# Side-chain changes in a nanobody against a Campylobacter glycosyltransferase

The target was a glycosyltransferase family A protein from Campylobacter.

Target sequence, possibly a single domain: MNNFKIGIIVAVYNSYPYIKKCVESLINQTYQNIEICLVNDGSTDKDTLDFLNNVINIDDRIIVINKPNGGAGSARNVGIDYFNNIKANIIGGGVRLCNVCR

Starting nanobody, numbered sequentially along the chain: QVQLVESGGGLVQTGDSLRLSCAASGRTSTLLKMGWFRQAPGKERELVAAISSIDGSTYYADFAKGRFTISRDNAKNMLYLRMSSLKPEDTAVYYCAASRMDTIGRRPEDYKYWGQGTQVTVSS

Predicted complex (target, then binder):
Amino acid sequence: MNNFKIGIIVAVYNSYPYIKKCVESLINQTYQNIEICLVNDGSTDKDTLDFLNNVINIDDRIIVINKPNGGAGSARNVGIDYFNNIKANIIGGGVRLCNVCR
Amino acid sequence: QVQLVESGGGLVQTGDSLRLSCAASGRTSTLLKMGWFRQAPGKERELVAAISSIDGSTYYADFAKGRFTISRDNAKNMLYLRMSSLKPEDTAVYYCAASRMDTIGRRPEDYKYWGQGTQVTVSS
Repeated sequence: MNNFKIGIIVAVYNSYPYIKKCVESLINQTYQNIEICLVNDGSTDKDTLDFLNNVINIDDRIIVINKPNGGAGSARNVGIDYFNNIKANIIGGGVRLCNVCR
Repeated sequence: QVQLVESGGGLVQTGDSLRLSCAASGRTSTLLKMGWFRQAPGKERELVAAISSIDGSTYYADFAKGRFTISRDNAKNMLYLRMSSLKPEDTAVYYCAASRMDTIGRRPEDYKYWGQGTQVTVSS
């Protein structure tokens, strides 16, 4: 039986509370074998930063990487590099961008 | 599903050196930041040093600078703290901690995974 892990990349920039709704929808999907990489693209607002500082307590499948602001494309590349660096722990599946930033 | 186990604590004298170890097991590839905290009797837990697995950058509390060195062996899933020039005020329980977030966090609540602690006692 194939049970591929899907890596999901979410670019985050000053997007609370929308990022909370996005994460909730991802963790509540029927397909459970996922890893969620939130890439903080240099957010500055307190609510987004507070959410990101606590989000890893919501679900063990979530990780957070911080980078200086550089736009959604640069945030996506950071997530791709993370999944490429750990690919021995990911069997199959793809990378999917959650459109949280609008 | 991540376990952290500290070792290497003990009783030493002022001026001695000591090396603490922390063995990580489980889903260790997601541990983006690890650090050492300490808690002296009657005090709150405080950050000693932290290291990022993303870029290897380190942070040291002011009392640790020049005396303590944090390092990580990713192949062995080990975190180390070498402490030199130890003083009685370094007496504390030392905790290994880890986070799935790569930002250098200074607060205990920034870290999800914790070891049981290892006692370091520095006598005069």

Every structure and binding outcome described here was computed, and none was measured.

## Variant 1

The binder was changed from M to W at position 101, in CDR3, where the methionine lay against target residues N53 and V64. The modelled interaction got far weaker than with the starting design, which remained the incumbent. The variant could not be placed reliably on the target. Tryptophan's rigid, fused rings may have been a poor shape for a site that accepted a flexible chain.

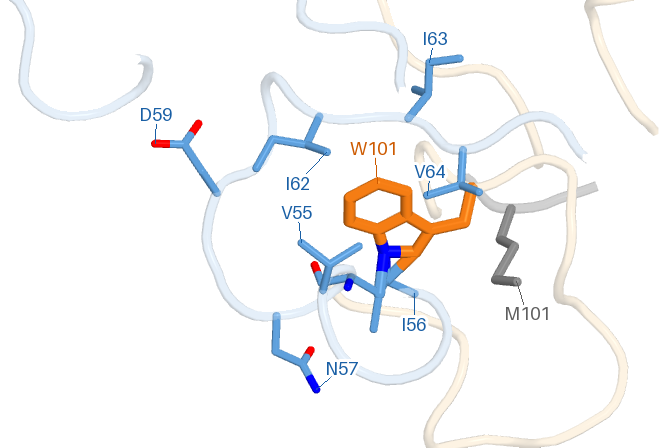
M to W at position 101 near target I56, N57 and V64, with the old side chain gray, the new one orange and target residues blue. In every panel, a dashed line is a polar contact in that particular model; the description keeps to bonds found in a majority of the models.

## Variant 2

Next came D to L at position 102. This CDR3 aspartate paired backbone to backbone with target V64, rested on I65, and hydrogen-bonded to both the main chain and side chain of N66. The change was predicted to impair binding severely, and no dependable pose emerged. A leucine side chain cannot form hydrogen bonds, so target N66 probably lost a polar partner.

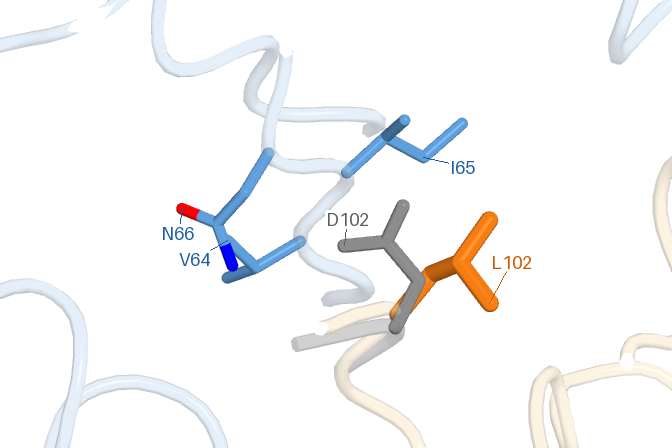
D to L at position 102, beside target V64, I65 and N66.

## Variant 3

Changing M to L at position 101 put another hydrophobic residue where methionine had touched target N53 and V64. The modelled interface deteriorated sharply, leaving the binder's placement uncertain. Hydrophobicity alone was apparently not enough, and leucine's forked, nonpolar tip may have suited this surface less well than methionine's slender chain.

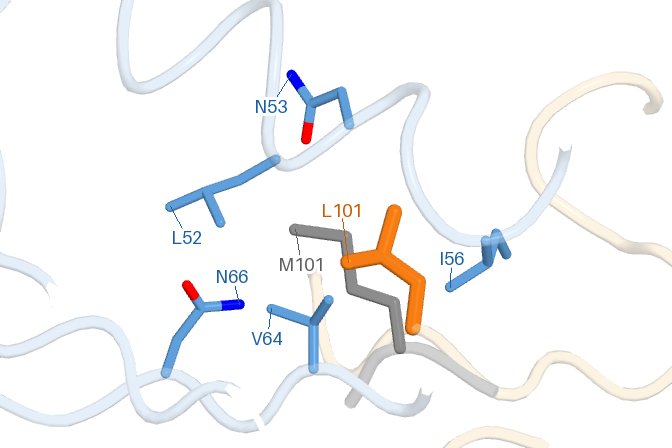
M to L at position 101, with target L52, N53, I56, V64 and N66.

## Variant 4

This variant combined T to W at position 30, in CDR1, with R to G at position 100, in CDR3. The threonine touched target I63. The arginine hydrogen-bonded to the target backbone at I56, D59 and I62, lay along I56, D60 and I63, and paired its own backbone with V64.

The modelled interaction got much weaker, with no trustworthy pose. Removing so well connected an arginine was a plausible cause, but its effect could not be separated from that of the bulky tryptophan.

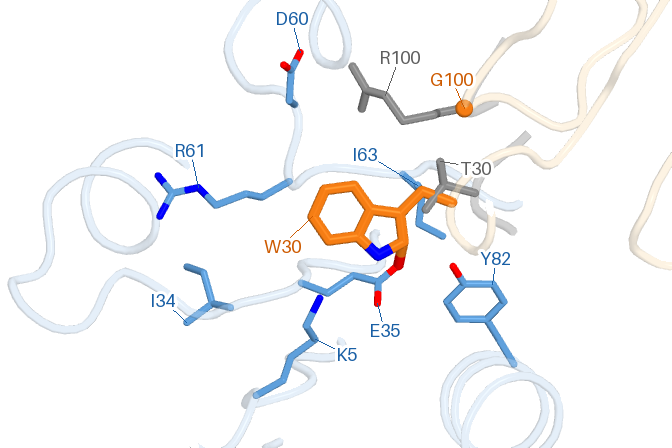
R to G at position 100 and T to W at position 30, with target residues including E35, D60, I63 and Y82.

## Variant 5

L to N at position 32 was paired with M to S at position 101. The CDR1 leucine had contacted target I63 and Y82, and the methionine target N53 and V64. Together the changes were predicted to impair binding greatly, and the binder found no convincing position. Both exchanged nonpolar surface for a short polar group, and either could have been responsible.

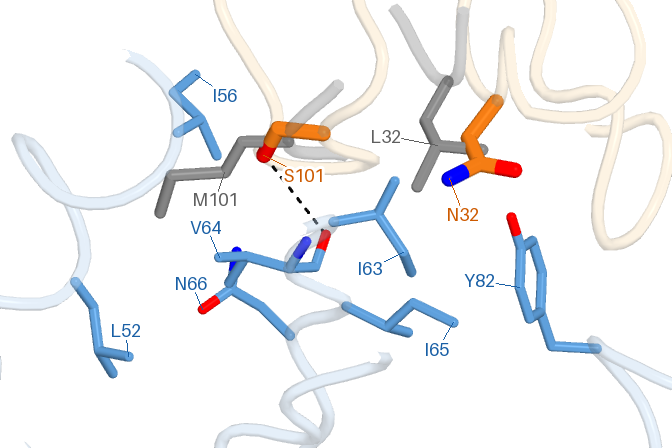
M to S at position 101 and L to N at position 32, near target I63, V64, N66 and Y82.

## Variant 6

The change was T to K at position 103, where the CDR3 threonine hydrogen-bonded to target N66. The modelled interface improved, and this variant became the incumbent. The lysine leaned against N66 without that hydrogen bond, and binder D102 also gained packing against N66. A closer fit around this target asparagine may have outweighed the lost bond.

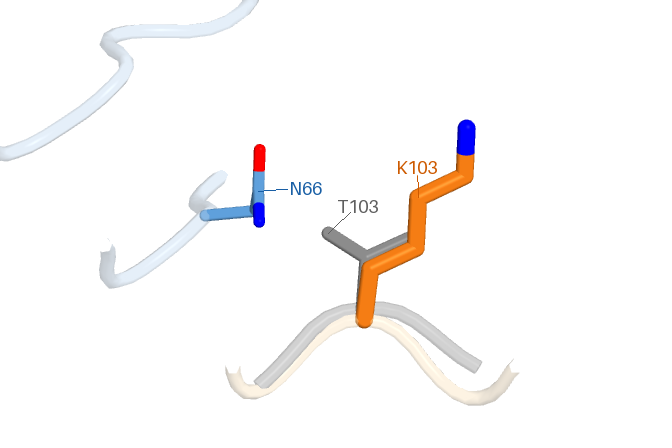
T to K at position 103, next to target N66.

## Variant 7

With K103 carried forward, the binder received I to L at position 54 and R to Y at position 100. The CDR2 isoleucine touched target I65, while the arginine held the target backbone at I56, D59 and I62. The modelled interaction became far weaker, and no reliable complex was obtained. Tyrosine cannot reproduce arginine's fan of hydrogen-bond donors, which offered a likely explanation, although the leucine may have contributed.

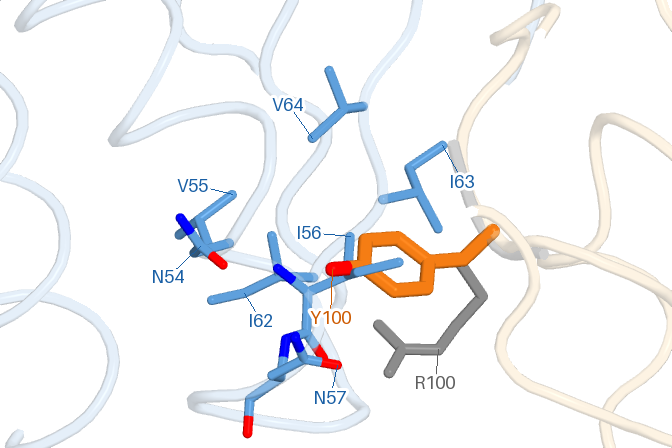
R to Y at position 100, with the variant laid onto the earlier design's pose near target I56, N57, I62 and I63.

## Variant 8

S to R at position 99 replaced a CDR3 serine that only grazed target I56. The change was predicted to impair binding and was not kept. The arginine found no steady partner. Binder R27 gained a hydrogen bond to the backbone of target I34, but binder L32 and D102 both came off target I65, and D102 lost its bond to the N66 backbone. Accommodating the long side chain may have shifted the neighbouring loops.

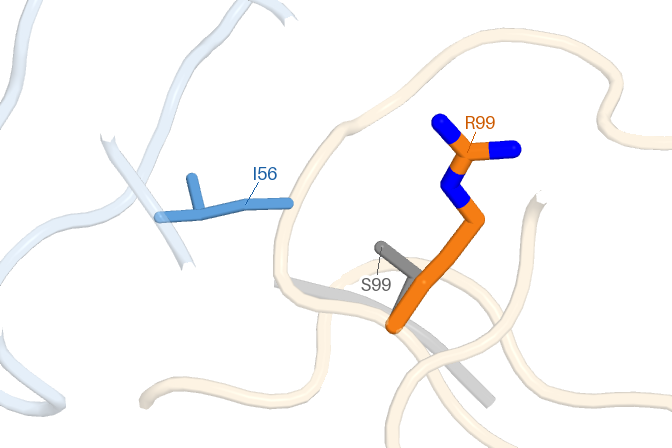
S to R at position 99, with target I56.

## Variant 9

M to N at position 101 put a small amide in place of the methionine that rested on target N53 and V64. The modelled interaction got stronger, and N101 joined K103 in the incumbent.

The asparagine kept the contact with target V64 and formed hydrogen bonds to the L52 backbone and to N66, although binder D102 no longer packed against N66. Asparagine is close to leucine in size, so their opposite outcomes suggested that a flat, hydrogen-bonding tip suited this partly polar site.

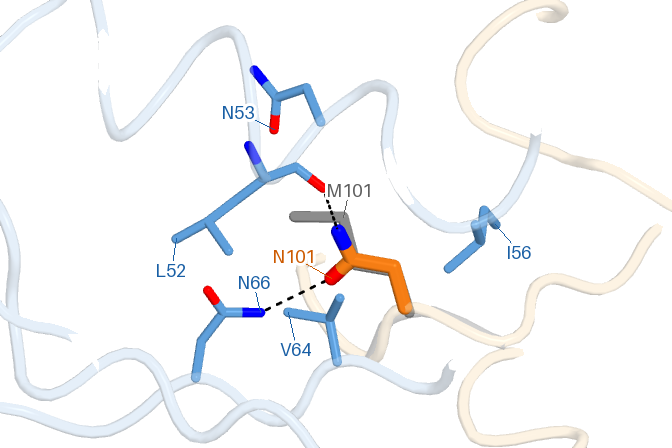
M to N at position 101, among target L52, N53, I56, V64 and N66.

## Variant 10

The next change was K to N at position 103, where the incumbent's lysine only brushed target N53 and N66. The modelled interface deteriorated, so the lysine stayed. The asparagine did form a hydrogen bond to target N53, and the contacts therefore did not explain the result.

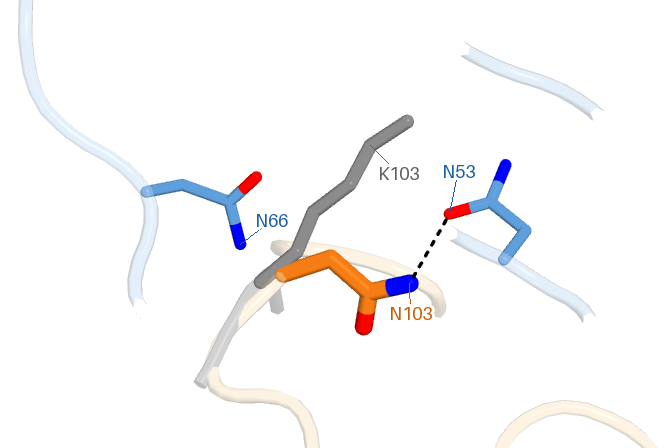
K to N at position 103, with target N53 and N66.

## Variant 11

Two valines were introduced, S to V at position 29 and N to V at position 101. The CDR1 serine touched target I86, and the asparagine sat on target V64 while bonding to N66 and the L52 backbone. The pair was predicted to impair binding heavily, and the pose became unreliable. Losing the amide's hydrogen bonds could account for this, though the change at position 29 was never tested alone.

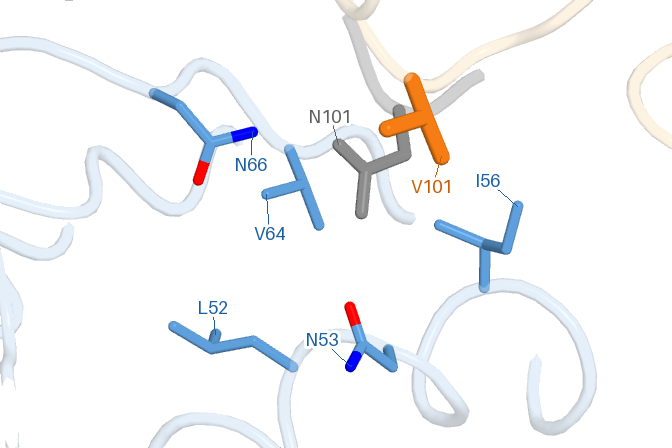
N to V at position 101, with target L52, N53, I56, V64 and N66.

## Variant 12

Both changes fell in CDR1: T to V at position 30 and K to A at position 33. The threonine lay against target I63, whereas the lysine had no consistent contact with the target. The modelled interface improved, and both changes passed into the incumbent.

The valine still touched target I63, and the alanine made no steady contact. In CDR3, binder K103 gained a hydrogen bond to target N53, and binder K112 settled against target I56. Valine has a methyl in place of threonine's hydroxyl, which may suit an isoleucine neighbour, while trimming the lysine may have let CDR3 adjust. Neither change could be credited separately.

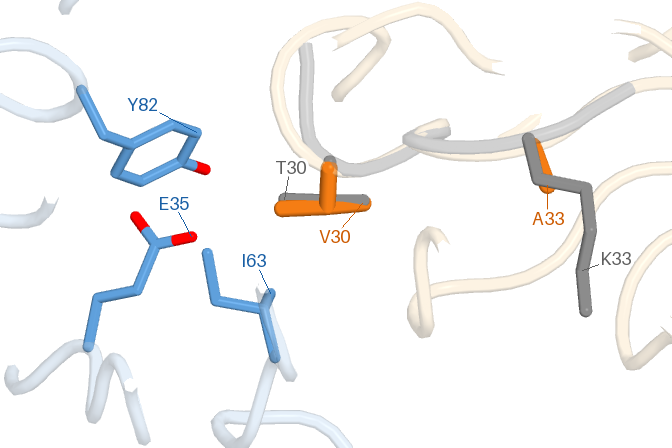
T to V at position 30 and K to A at position 33, with target E35, I63 and Y82.

## Variant 13

R to Y at position 27 came with R to V at position 100. Binder R27, in CDR1, bonded to the backbone of target D60 but sat near the like charge of target K5. Binder R100 gripped the target backbone at I56, D59 and I62. The modelled interaction got markedly weaker.

The tyrosine touched and hydrogen-bonded to target E35. The valine preserved packing on target I56 and I63 and the backbone pairing with V64, but none of arginine's other hydrogen bonds. Binder L32 and I54 left target I65, and binder K112 traded its bond to target N57 for contact with D60. Losing the grip of R100 seemed the likelier cause, though the changes were not separated.

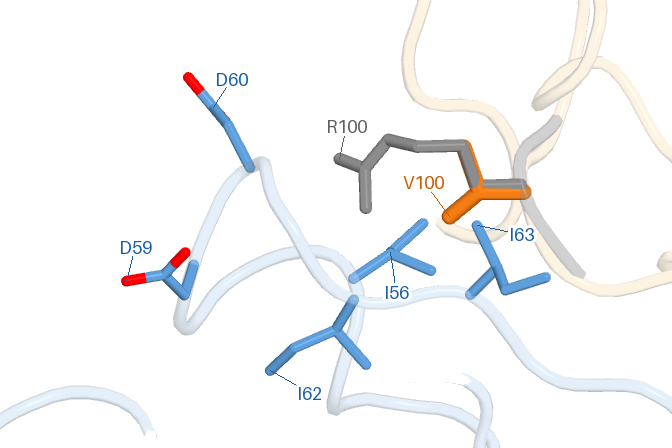
R to V at position 100, facing target I56, D59, D60, I62 and I63.

## Variant 14

This variant carried S to Y at position 29 and D to S at position 102. The serine touched target I86 and bonded through its backbone to Y82, while the aspartate engaged target V64, I65 and N66. The modelled interaction was essentially unchanged, and the incumbent was retained.

The tyrosine kept the old contacts, reached target I90 and hydrogen-bonded to E35. Binder S102 preserved the hydrogen bonds to target V64 and N66, but both it and binder L32 lost touch with I65. Gains and losses may have cancelled, and position 102 appeared to need hydrogen bonding more than a negative charge.

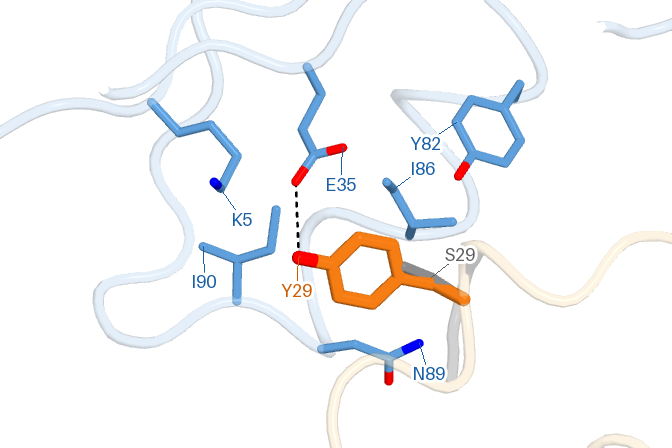
S to Y at position 29, with target residues including E35, Y82, I86 and I90.

## Variant 15

L to F at position 32 enlarged a side chain that sat on target I63 and I65. The modelled interface deteriorated, and the leucine was kept. The phenylalanine touched target I63, V64, I65 and Y82, and binder D102 gained packing on N66, but binder S29 lost target I86. The ring may have made room for itself by displacing another part of CDR1.

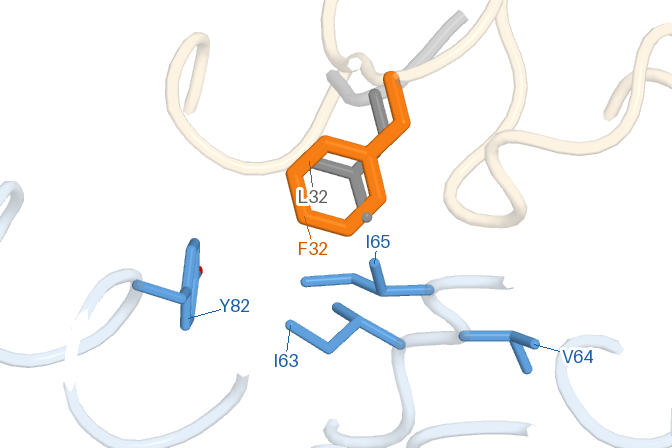
L to F at position 32, against target I63, V64, I65 and Y82.

## Variant 16

N to Y at position 101 replaced an asparagine that, in this incumbent, contacted target V64 and hydrogen-bonded to N66. This was predicted to impair binding. The tyrosine stayed on V64 and both touched and bonded to target N53, giving up the bond to N66. Binder D102 gained packing on N66, but binder K103 lost its bond to N53 and binder K112 left target I56. A ring could thus fit here, though seemingly at its neighbours' expense.

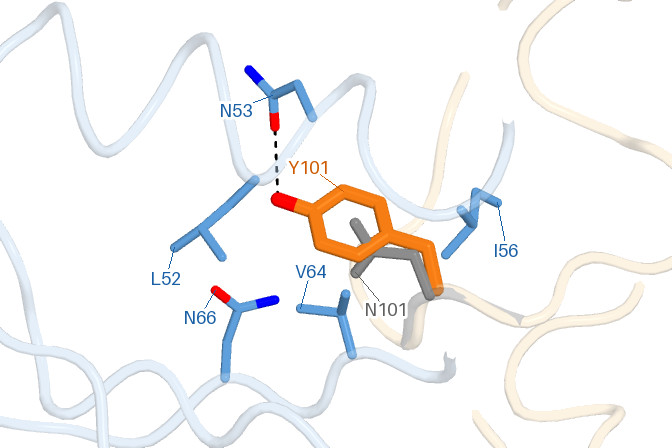
N to Y at position 101, with target L52, N53, I56, V64 and N66.

## Variant 17

L to Y at position 32 was combined with S to I at position 99. The leucine rested on target I63 and I65, and the serine made only glancing contact with target I56. The modelled interaction got far weaker, with no well-defined pose. Crowding was a reasonable guess, since enlarging either position alone had already been unfavorable.

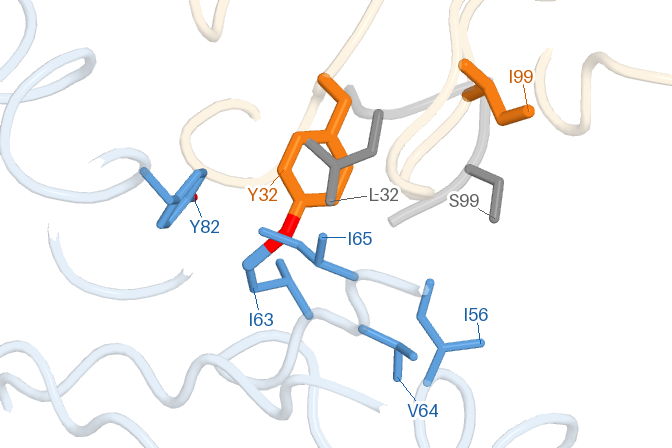
L to Y at position 32 and S to I at position 99, near target I56, I63, I65 and Y82.

## Variant 18

R to L at position 100 was the sole change, at the arginine that bonded to the backbone of target I56, D59 and I62 and paired with V64. The modelled interface deteriorated drastically. The leucine retained only a contact with target I56. Binder L32 and I54 also lost target I65, and binder K103 its bond to N53. This isolated the arginine's importance and suggested that its hydrogen bonds helped seat the other loops.

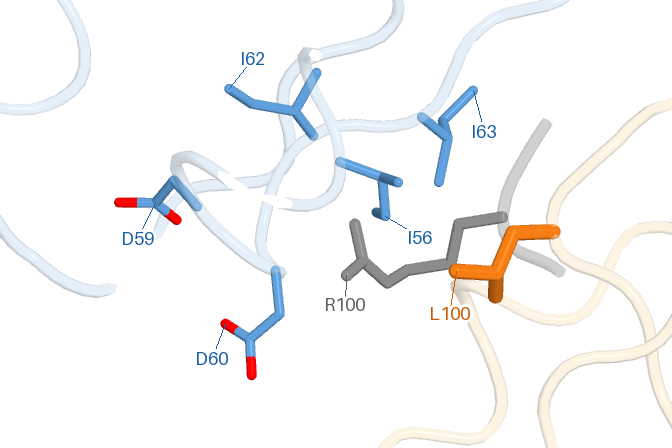
R to L at position 100, with target I56, D59, D60, I62 and I63.

## The final design

The best design was variant 12, which carried T to V at position 30, K to A at position 33, M to N at position 101 and T to K at position 103. Its modelled interaction was far stronger than that of the starting nanobody, and its interface was predicted with confidence.

Final sequence: QVQLVESGGGLVQTGDSLRLSCAASGRTSVLLAMGWFRQAPGKERELVAAISSIDGSTYYADFAKGRFTISRDNAKNMLYLRMSSLKPEDTAVYYCAASRNDKIGRRPEDYKYWGQGTQVTVSS

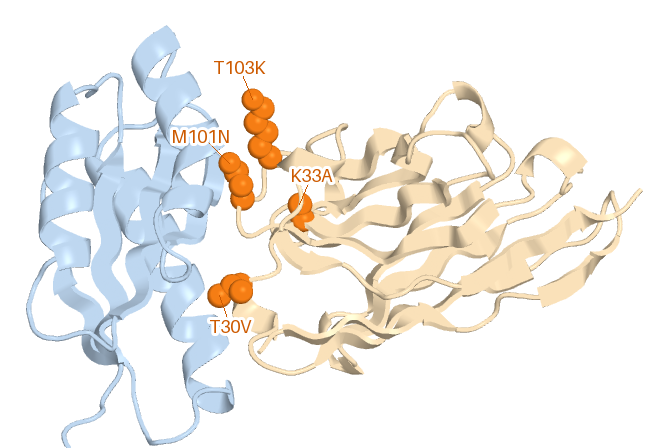
The whole final complex, with the target pale blue, the binder pale orange and side chains that differ from the start as orange spheres.

## What this target wants from a binder

The predictions favored a CDR3 that paired its backbone with target V64 through positions 100 and 102. Arginine at 100 appeared to be the anchor, bonding to the target backbone at I56, D59 and I62, and every variant lacking it fared far worse. Beside it, small hydrogen-bonding residues suited target N66: asparagine at 101 and aspartate at 102, where serine was tolerated alongside another change. Lysine was preferred to threonine or asparagine at 103, and binder K112 added contacts with target I56 and N57.

Over target I63 and I65, the predictions favored modest aliphatic side chains, namely binder V30, L32 and I54, with the valine's benefit seen only together with alanine at 33. Binder S29 met target Y82 and I86.

The changes to avoid were larger residues at 32 or 99, leucine or aromatic rings at 101, leucine at 102 and, above all, loss of the arginine at 100. A new local contact often failed to improve predicted binding when established contacts elsewhere gave way.